Mutating a minibinder against a flavin reductase like domain-containing protein

The target is a flavin reductase like domain-containing protein.

Target sequence: MKEKVNVTDYACLITKALPKGILLNTNADKFNTMVIGWGHLGTLWNKPTFHVYVRQGRFTKGQLDKAGEFTISVPLENPDPQINKICGWQSGFNIDKVKEAGFELVDADTIKTPGIKQYPLTIECKVLYAQDQDLSKIPEDIREKTYPQDVDGTYPMANRDFHTMYVGEIVDAYIIK

Starting binder: SEATAEAYRRLAEFYRLLDKNVQAALQVRYETQKIVDENGLKELDKELAEIFTEFFIDNGLYS

This is the structural model for those sequences.
């Protein structure tokens, strides 16, 4: 059961939740989810959009490039720390996050990427545009803090790689009941 | 238990590093969580989930 919404009516909820961790879902060959803390809700090319950033080494990156679509799952209340652990600290290359988190997947209405019942505010997006970050345009202090090149890259979450920005056209939005 | 004492020792090291070296704190966090996971320390796991979520939020480590 889904309640269709206007994303604008939830803009404050979405933007307050975003820095605390929301879920970016992808589905190419298998479903995956990851925690994101960056994004933008807005308008580009006269379309409602949600923009996400994904480090180039993330499992999600390959799925986005292949599928060209994603969903965003937003909790209506505080994010669950166990979900942030499972979905934000562990790689989709190595674990089945759906099984580990006990997620109930819910088929999408417009695209093929499912949402997650436990984070019921769902935004369905089709990728319009993707752009790799340009290192020369990132302020030096931010670049050095966020993309350190002098750290050991052999352990998980070494954070050396840069993000690709994906511009997603919002094609559906609802609350899963 | 010996695993619990080791996990707490690693957590203390995490806090020592927290404001000094984010990448070193990340590695200690990974080592702490590994001990907890491998030894089934469920109560500490719940506590760590809150602690490490705040660390990731405060340092912009998601995405």
């Amino acid at each position: 059961m889904k309640e269709k919404v206007n994303v604008t009516d939830y803009a404050c909820l979405i933007t307050k939740a975003l820095p605390k961790g929301i879920l970016l879902n992808t589905n190419a060959d298998k479903f995956n989810t990851m925690v994101i803390g960056w994004g933008h809700l807005g308008t580009l090319w006269n379309k409602p959009t949600f923009h996400v950033y994904v480090r180039q080494g993330r499992f999600t990156k390959g799925q986005l490039d292949k599928a060209g679509e994603f969903t965003i799952s937003v909790p209506l209340e505080n994010p669950d720390p166990q979900i942030n652990k499972i979905c934000g600290w562990q790689s989709g290359f190595n674990i089945d996050k759906v099984k580990e988190a006990g997620f109930e997947l819910v088929d999408a209405d417009t695209i093929k990427t499912p949402g997650i019942k436990q984070y019921p505010l769902t935004i369905e997006c089709k990728v319009l545009y993707a752009q790799d970050q340009d290192l020369s345009k990132i302020p030096e202090d931010i670049r050095e803090k966020t993309y350190p090149q002098d750290v050991d890259g052999t352990y998980p979450m070494a954070n050396r790689d840069f993000h690709t920005m994906y511009v997603g056209e919002i094609v559906d939005a609802y609350i899963i009941k | 238990s010996e695993a619990t004492a080791e996990a707490y020792r690693r957590l203390a090291e995490f806090y020592r590093l927290l404001d000094k070296n984010v990448q070193a704190a990340l590695q200690v966090r990974y080592e702490t969580q590994k001990i907890v996971d491998e030894n089934g320390l469920k109560e500490l796991d719940k506590e760590l989930a809150e602690i490490f979520t705040e660390f990731f939020i405060d340092n912009g480590l998601y995405s």

All structures and binding outcomes here are computer predictions, not measurements.

The first mutant combines A49D and E50N in the binder's third helix with Y62G in its C-terminal tail, and computed binding goes down sharply. Originally, A49 and E50 rest against target P81, while Y62 nestles among target V35, I36, N84 and G88 and hydrogen bonds to W89. The mutant cannot be placed reliably on the target. Losing the tyrosine ring is a plausible cause, but the three mutations cannot be separated.

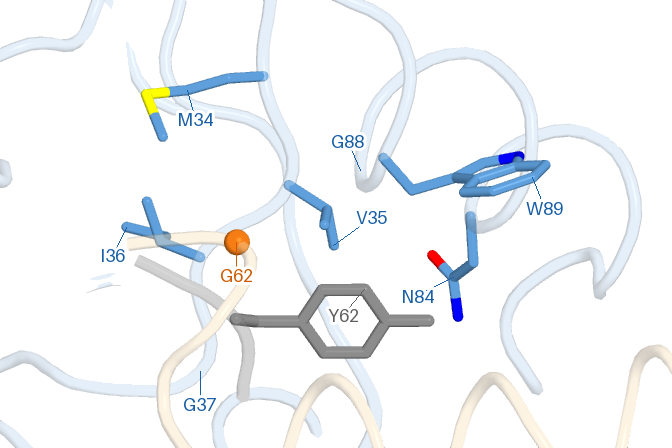
Y62G beside target V35, I36, N84, G88 and W89, with the old side chain in gray, the new in orange and target residues in blue. Dashes in these pictures mark polar contacts in a single prediction; the text follows the consensus of the predictions, so the two can differ.

L26H, in the second helix, leaves predicted affinity about level. The leucine only grazes target N159, whereas the histidine lies against M157. Elsewhere, binder I57 and L61 gain contacts while Y62 and S63 lose hydrogen bonds, so the changes may cancel. The starting design remains the running best.

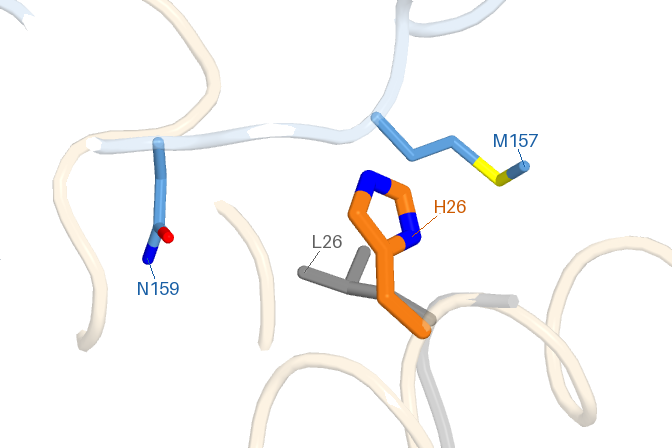
L26H with target M157 and N159.

With T53D, in the third helix, predicted binding is stronger. The threonine simply touches target N84. The aspartate keeps that contact, adds a hydrogen bond to N84 and reaches P81 too. A carboxylate is a good acceptor for an asparagine amide, which probably explains the gain. T53D joins the running best.

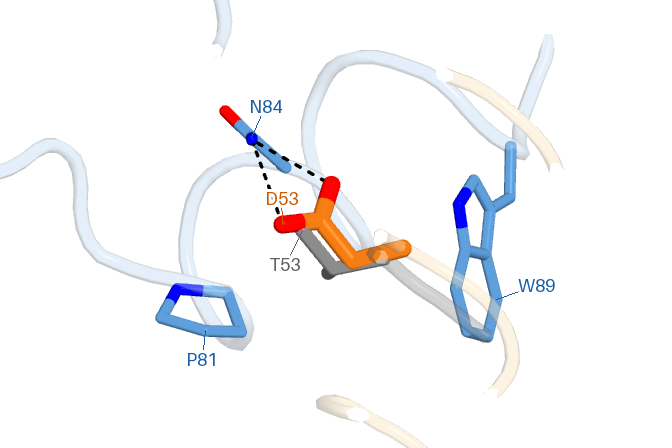
T53D with target P81, N84 and W89.

D45N, earlier in the same helix, is predicted to be tolerated, with no real change. The salt bridge to target K85 becomes a neutral hydrogen bond, and binder F56 picks up a contact with target M157 that may offset the lost charge pairing. The running best keeps D45.

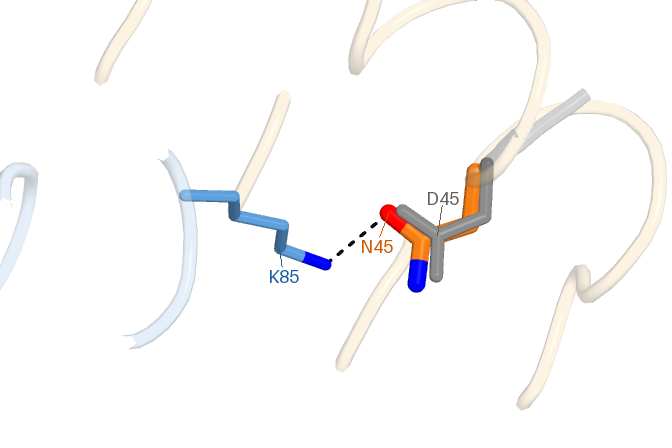
D45N next to target K85.

A49V increases predicted affinity by a large margin. On the third helix, the alanine only skims target P81, Q82 and W89. Valine's extra methyl groups settle against the P81 ring, and binder L26 now meets target M157. A small hydrophobic side chain seems to fill space that alanine leaves open. The running best now carries A49V and T53D.

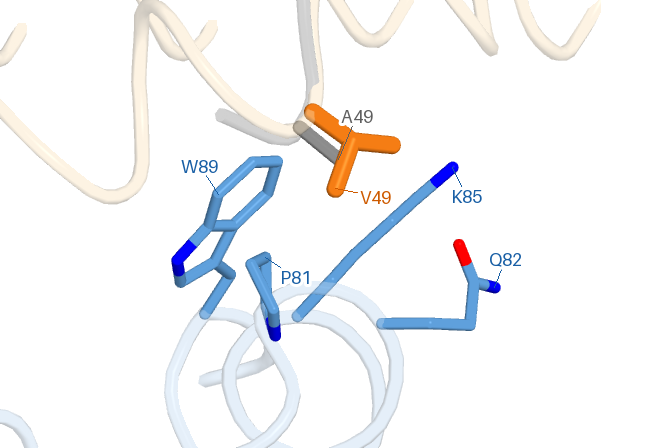
A49V among target P81, Q82, K85 and W89.

On this new background, D45N makes predicted binding weaker. Again a hydrogen bond replaces the salt bridge to target K85. Binder D37 forms its own salt bridge with that lysine, and binder Q33 meets target K85 and W89, apparently without making up the loss. The value of the charge at position 45 seems to depend on the rest of the interface.

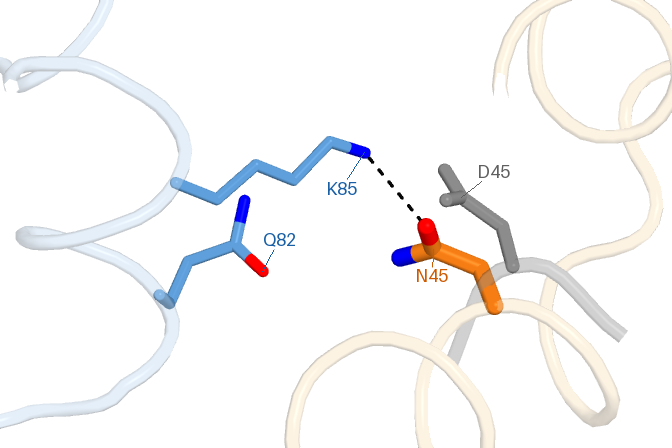
D45N with target Q82 and K85.

A mutant carrying L26M, I57M and S63G is predicted to bind more weakly. The methionines keep the old target partners, M157 for position 26 and K20 for position 57. In the running best, the terminal S63 sits against target W38 and H163 and hydrogen bonds to H163 and the R55 backbone. Glycine makes backbone hydrogen bonds with target V35 and R55 but gives up W38 and H163. That makes S63G the likeliest culprit, though it is not tested alone.

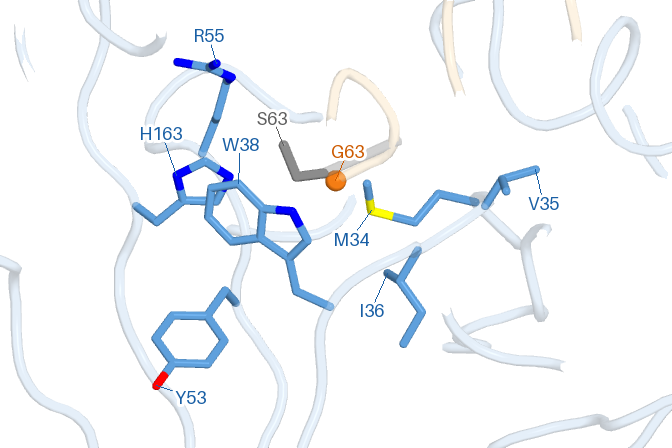
S63G with target V35, W38, R55 and H163.

Q23H, in the second helix, makes little difference to computed binding. The glutamine touches target loop residues P148 and V151. The histidine keeps V151 and exchanges P148 for a hydrogen bond to target Y155, which looks like an even trade. The running best is unchanged.

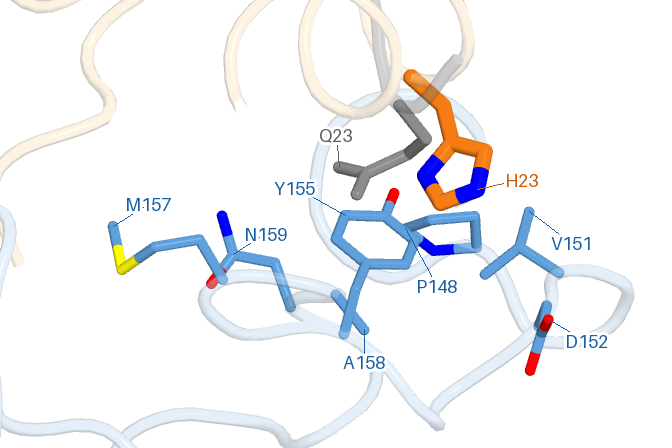
Q23H near target P148, V151 and Y155.

Together, L48M, F56K and Y62E are predicted to be severely damaging, and no trustworthy bound arrangement emerges. Beforehand, binder L48 hardly reaches target W89, F56 lies against W89 and M157, and Y62 fills the site lined by V35, I36, N84, G88 and W89. Replacing two aromatic rings with charges probably suits this largely nonpolar surface poorly, although no single mutation can be blamed.

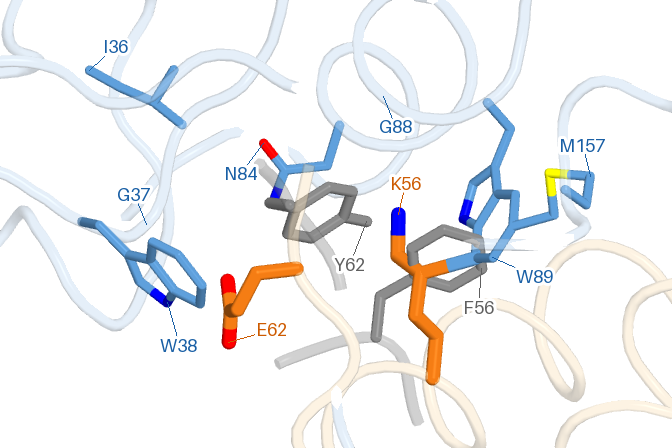
Y62E and F56K with target I36, N84, G88, W89 and M157.

Predicted affinity decreases with D45L. The aspartate's salt bridge to target K85 gives way to a glancing contact, since leucine offers neither a charge nor a side-chain hydrogen bond. A new contact between binder Q33 and target W89 does not appear to compensate.

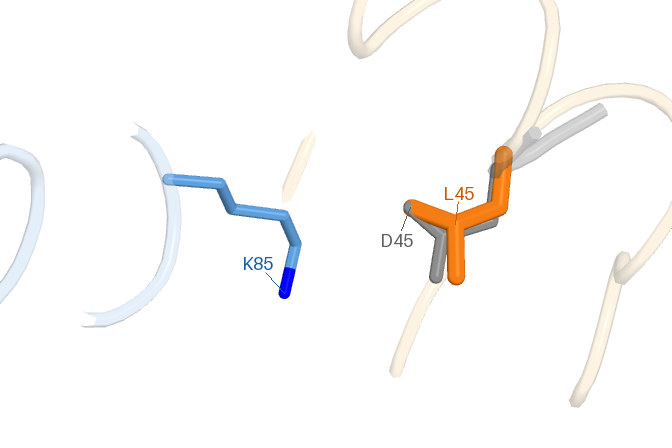
D45L next to target K85.

S63V sends computed binding down steeply. Valine still touches target W38 and H163, but the hydrogen bonds to H163 and the R55 backbone disappear, and its own backbone bonds to target R58 instead. Neighbouring binder Y62 also loses target I36. The likely reading is that a branched side chain with no hydroxyl shifts the tail out of its preferred position.

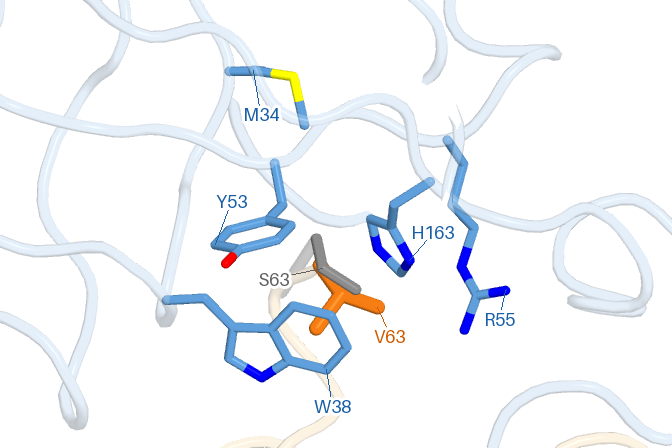
S63V with target W38, R55 and H163.

For F56Y, in the third helix, predicted binding is about the same. The tyrosine stays against target W89 but lacks the phenylalanine's contact with M157. This suggests that the ring against the tryptophan is what matters most here. The running best retains F56.

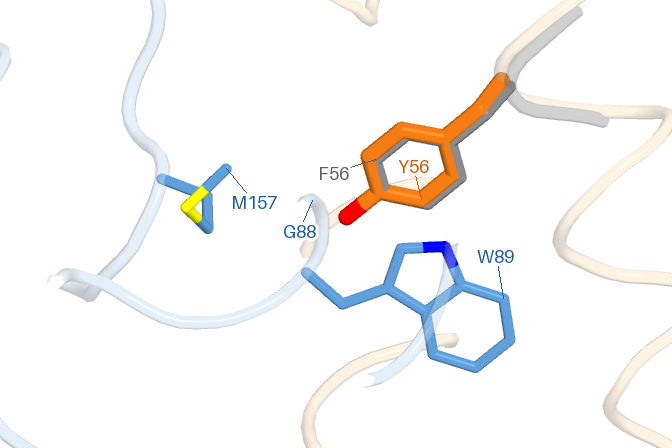
F56Y with target G88, W89 and M157.

L26M on its own leaves predicted affinity essentially unchanged. Leucine rests on target M157, while methionine only brushes Y155, M157 and N159, so this nonpolar contact seems to contribute little. The mutation is not kept.

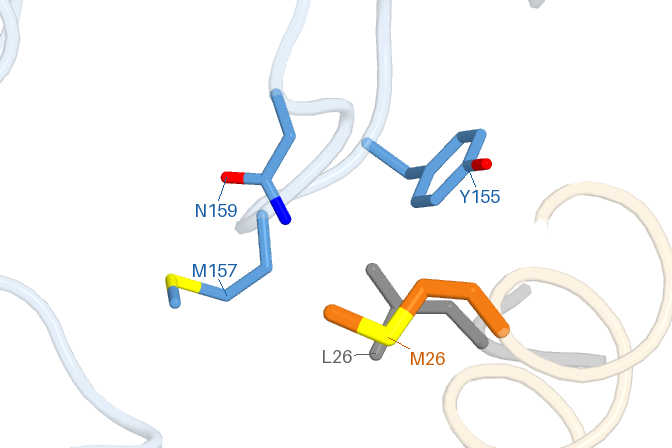
L26M near target Y155, M157 and N159.

Combining Q23R, F52M and S63Y gives far weaker predicted binding. The original residues touch separate parts of the target: Q23 meets P148 and V151, F52 meets W89, and S63 meets W38, R55 and H163. The mutant has no dependable modelled complex, so its contacts cannot be read. Tyrosine may be too bulky for the serine's site, but the other two mutations could also contribute.

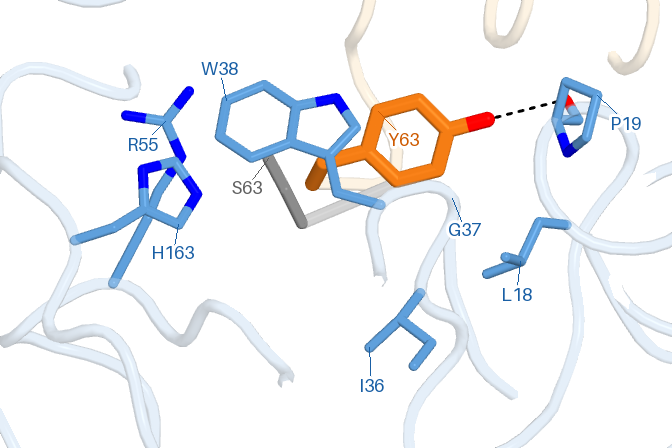
S63Y with target I36, G37, W38, R55 and H163.

Q33M, in the second helix, is predicted to be tolerated without benefit. Glutamine is only just within reach of target K85 and W89, whereas methionine lies against W89. Binder V49 also gains W89, and binder D37 pairs with target K85. The contacts do not explain why these additions bring nothing, and Q33 stays.

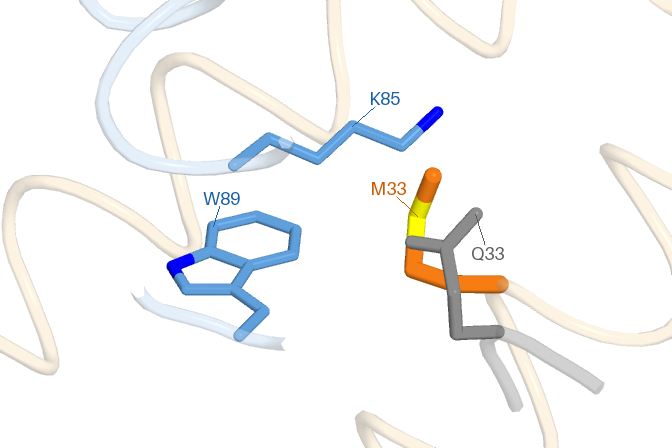
Q33M with target K85 and W89.

With L18K, Q23H and L26H together, the binder is predicted to bind more tightly. Position 18, in the first helix, has no lasting target contact before or after. H23 keeps the contacts with target P148 and V151 and adds a hydrogen bond to the K145 backbone. H26 stays against target M157 and hydrogen bonds to its backbone. Histidine offers both a flat ring and polar nitrogens, which may suit this stretch of accessible main chain. Still, each histidine alone is neutral in the earlier mutants and L18K is never isolated, so the credit belongs to the set. All three enter the running best.

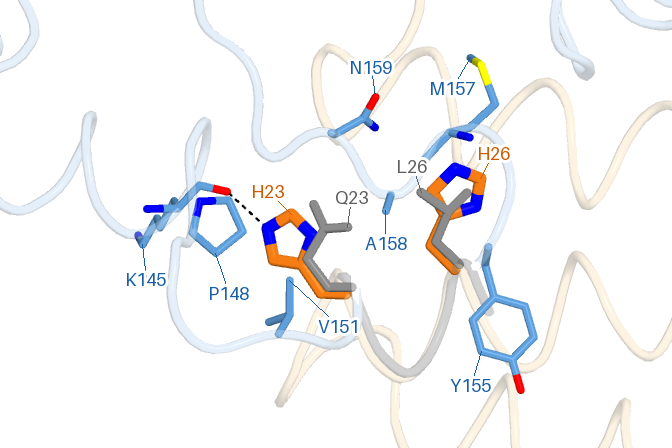
Q23H and L26H with target K145, P148, V151 and M157.

When D45N is made in this design, computed binding goes down. The salt bridge to target K85 is again reduced to a hydrogen bond, with binder D37 pairing with the lysine instead. Binder H26 also loses its hydrogen bond to the target M157 backbone, and either loss may contribute.

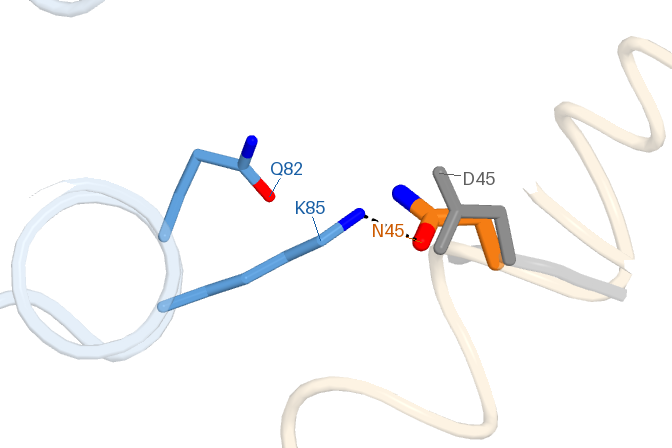
D45N beside target Q82 and K85.

V49Y decreases predicted affinity greatly. The tyrosine leaves target P81, where valine sits, and lies against Q82 and K85. Distant contacts change too: binder H23 swaps the target K145 backbone for that of D152, Y30 loses target Y155, and Y62 loses its backbone hydrogen bond with target G37. The ring is probably too large for this spot and displaces the binder, so V49 stays.

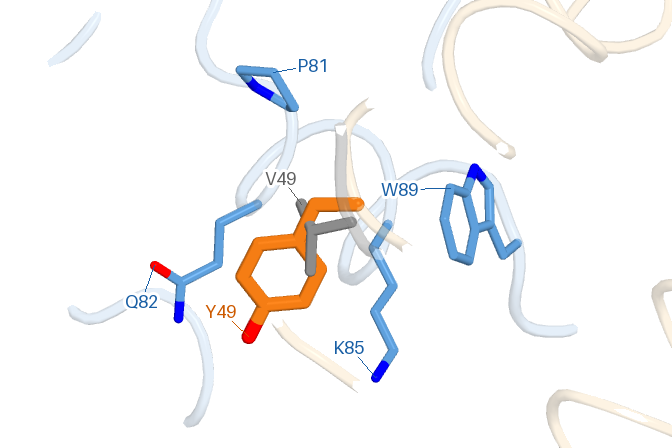
V49Y among target P81, Q82, K85 and W89.

The best design overall carries L18K, Q23H, L26H, A49V and T53D. Its predicted binding is far stronger than that of the starting binder, and its interface is modelled with confidence.

Final binder: SEATAEAYRRLAEFYRLKDKNVHAAHQVRYETQKIVDENGLKELDKELVEIFDEFFIDNGLYS

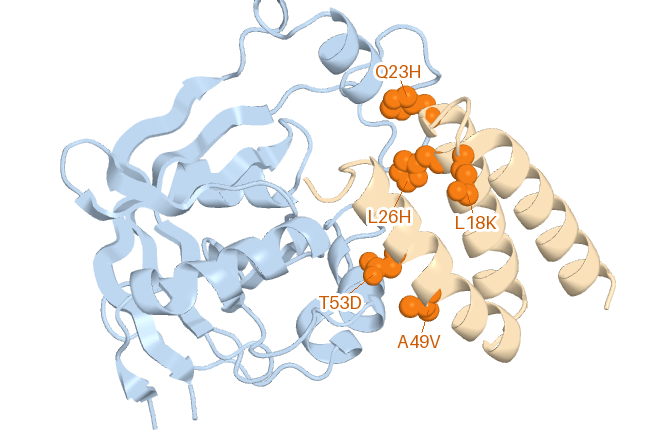
The whole final complex, with the target in pale blue, the binder in pale orange and side chains that differ from the start as orange spheres.

Against this target, the predictions favor a third helix fitted closely to target P81, N84 and K85. That means a small hydrophobic side chain, valine, at binder position 49, a hydrogen bond acceptor, aspartate, at 53, and a negative charge at 45. Aromatic rings at binder positions 52 and 56 cover target W89, with phenylalanine or tyrosine serving about equally at 56.

In the binder's tail, they favor a small, hydrogen bonding serine at 63 beside target W38, R55 and H163, and keeping the well surrounded Y62, although the evidence for Y62 comes only from combined mutants. On the second helix, Q27 and Y30 lie along target Y155, and histidines at 23 and 26, introduced together with K18, reach the target backbone at K145 and M157.

The predictions argue against a bulky ring at binder position 49, valine at 63, removal of the charge at 45 once V49 is present, and combinations that strip the aromatic rings from 56 or 62. Methionine at 26 or 33 brings no predicted gain, so an added or longer hydrophobic side chain is not enough in itself.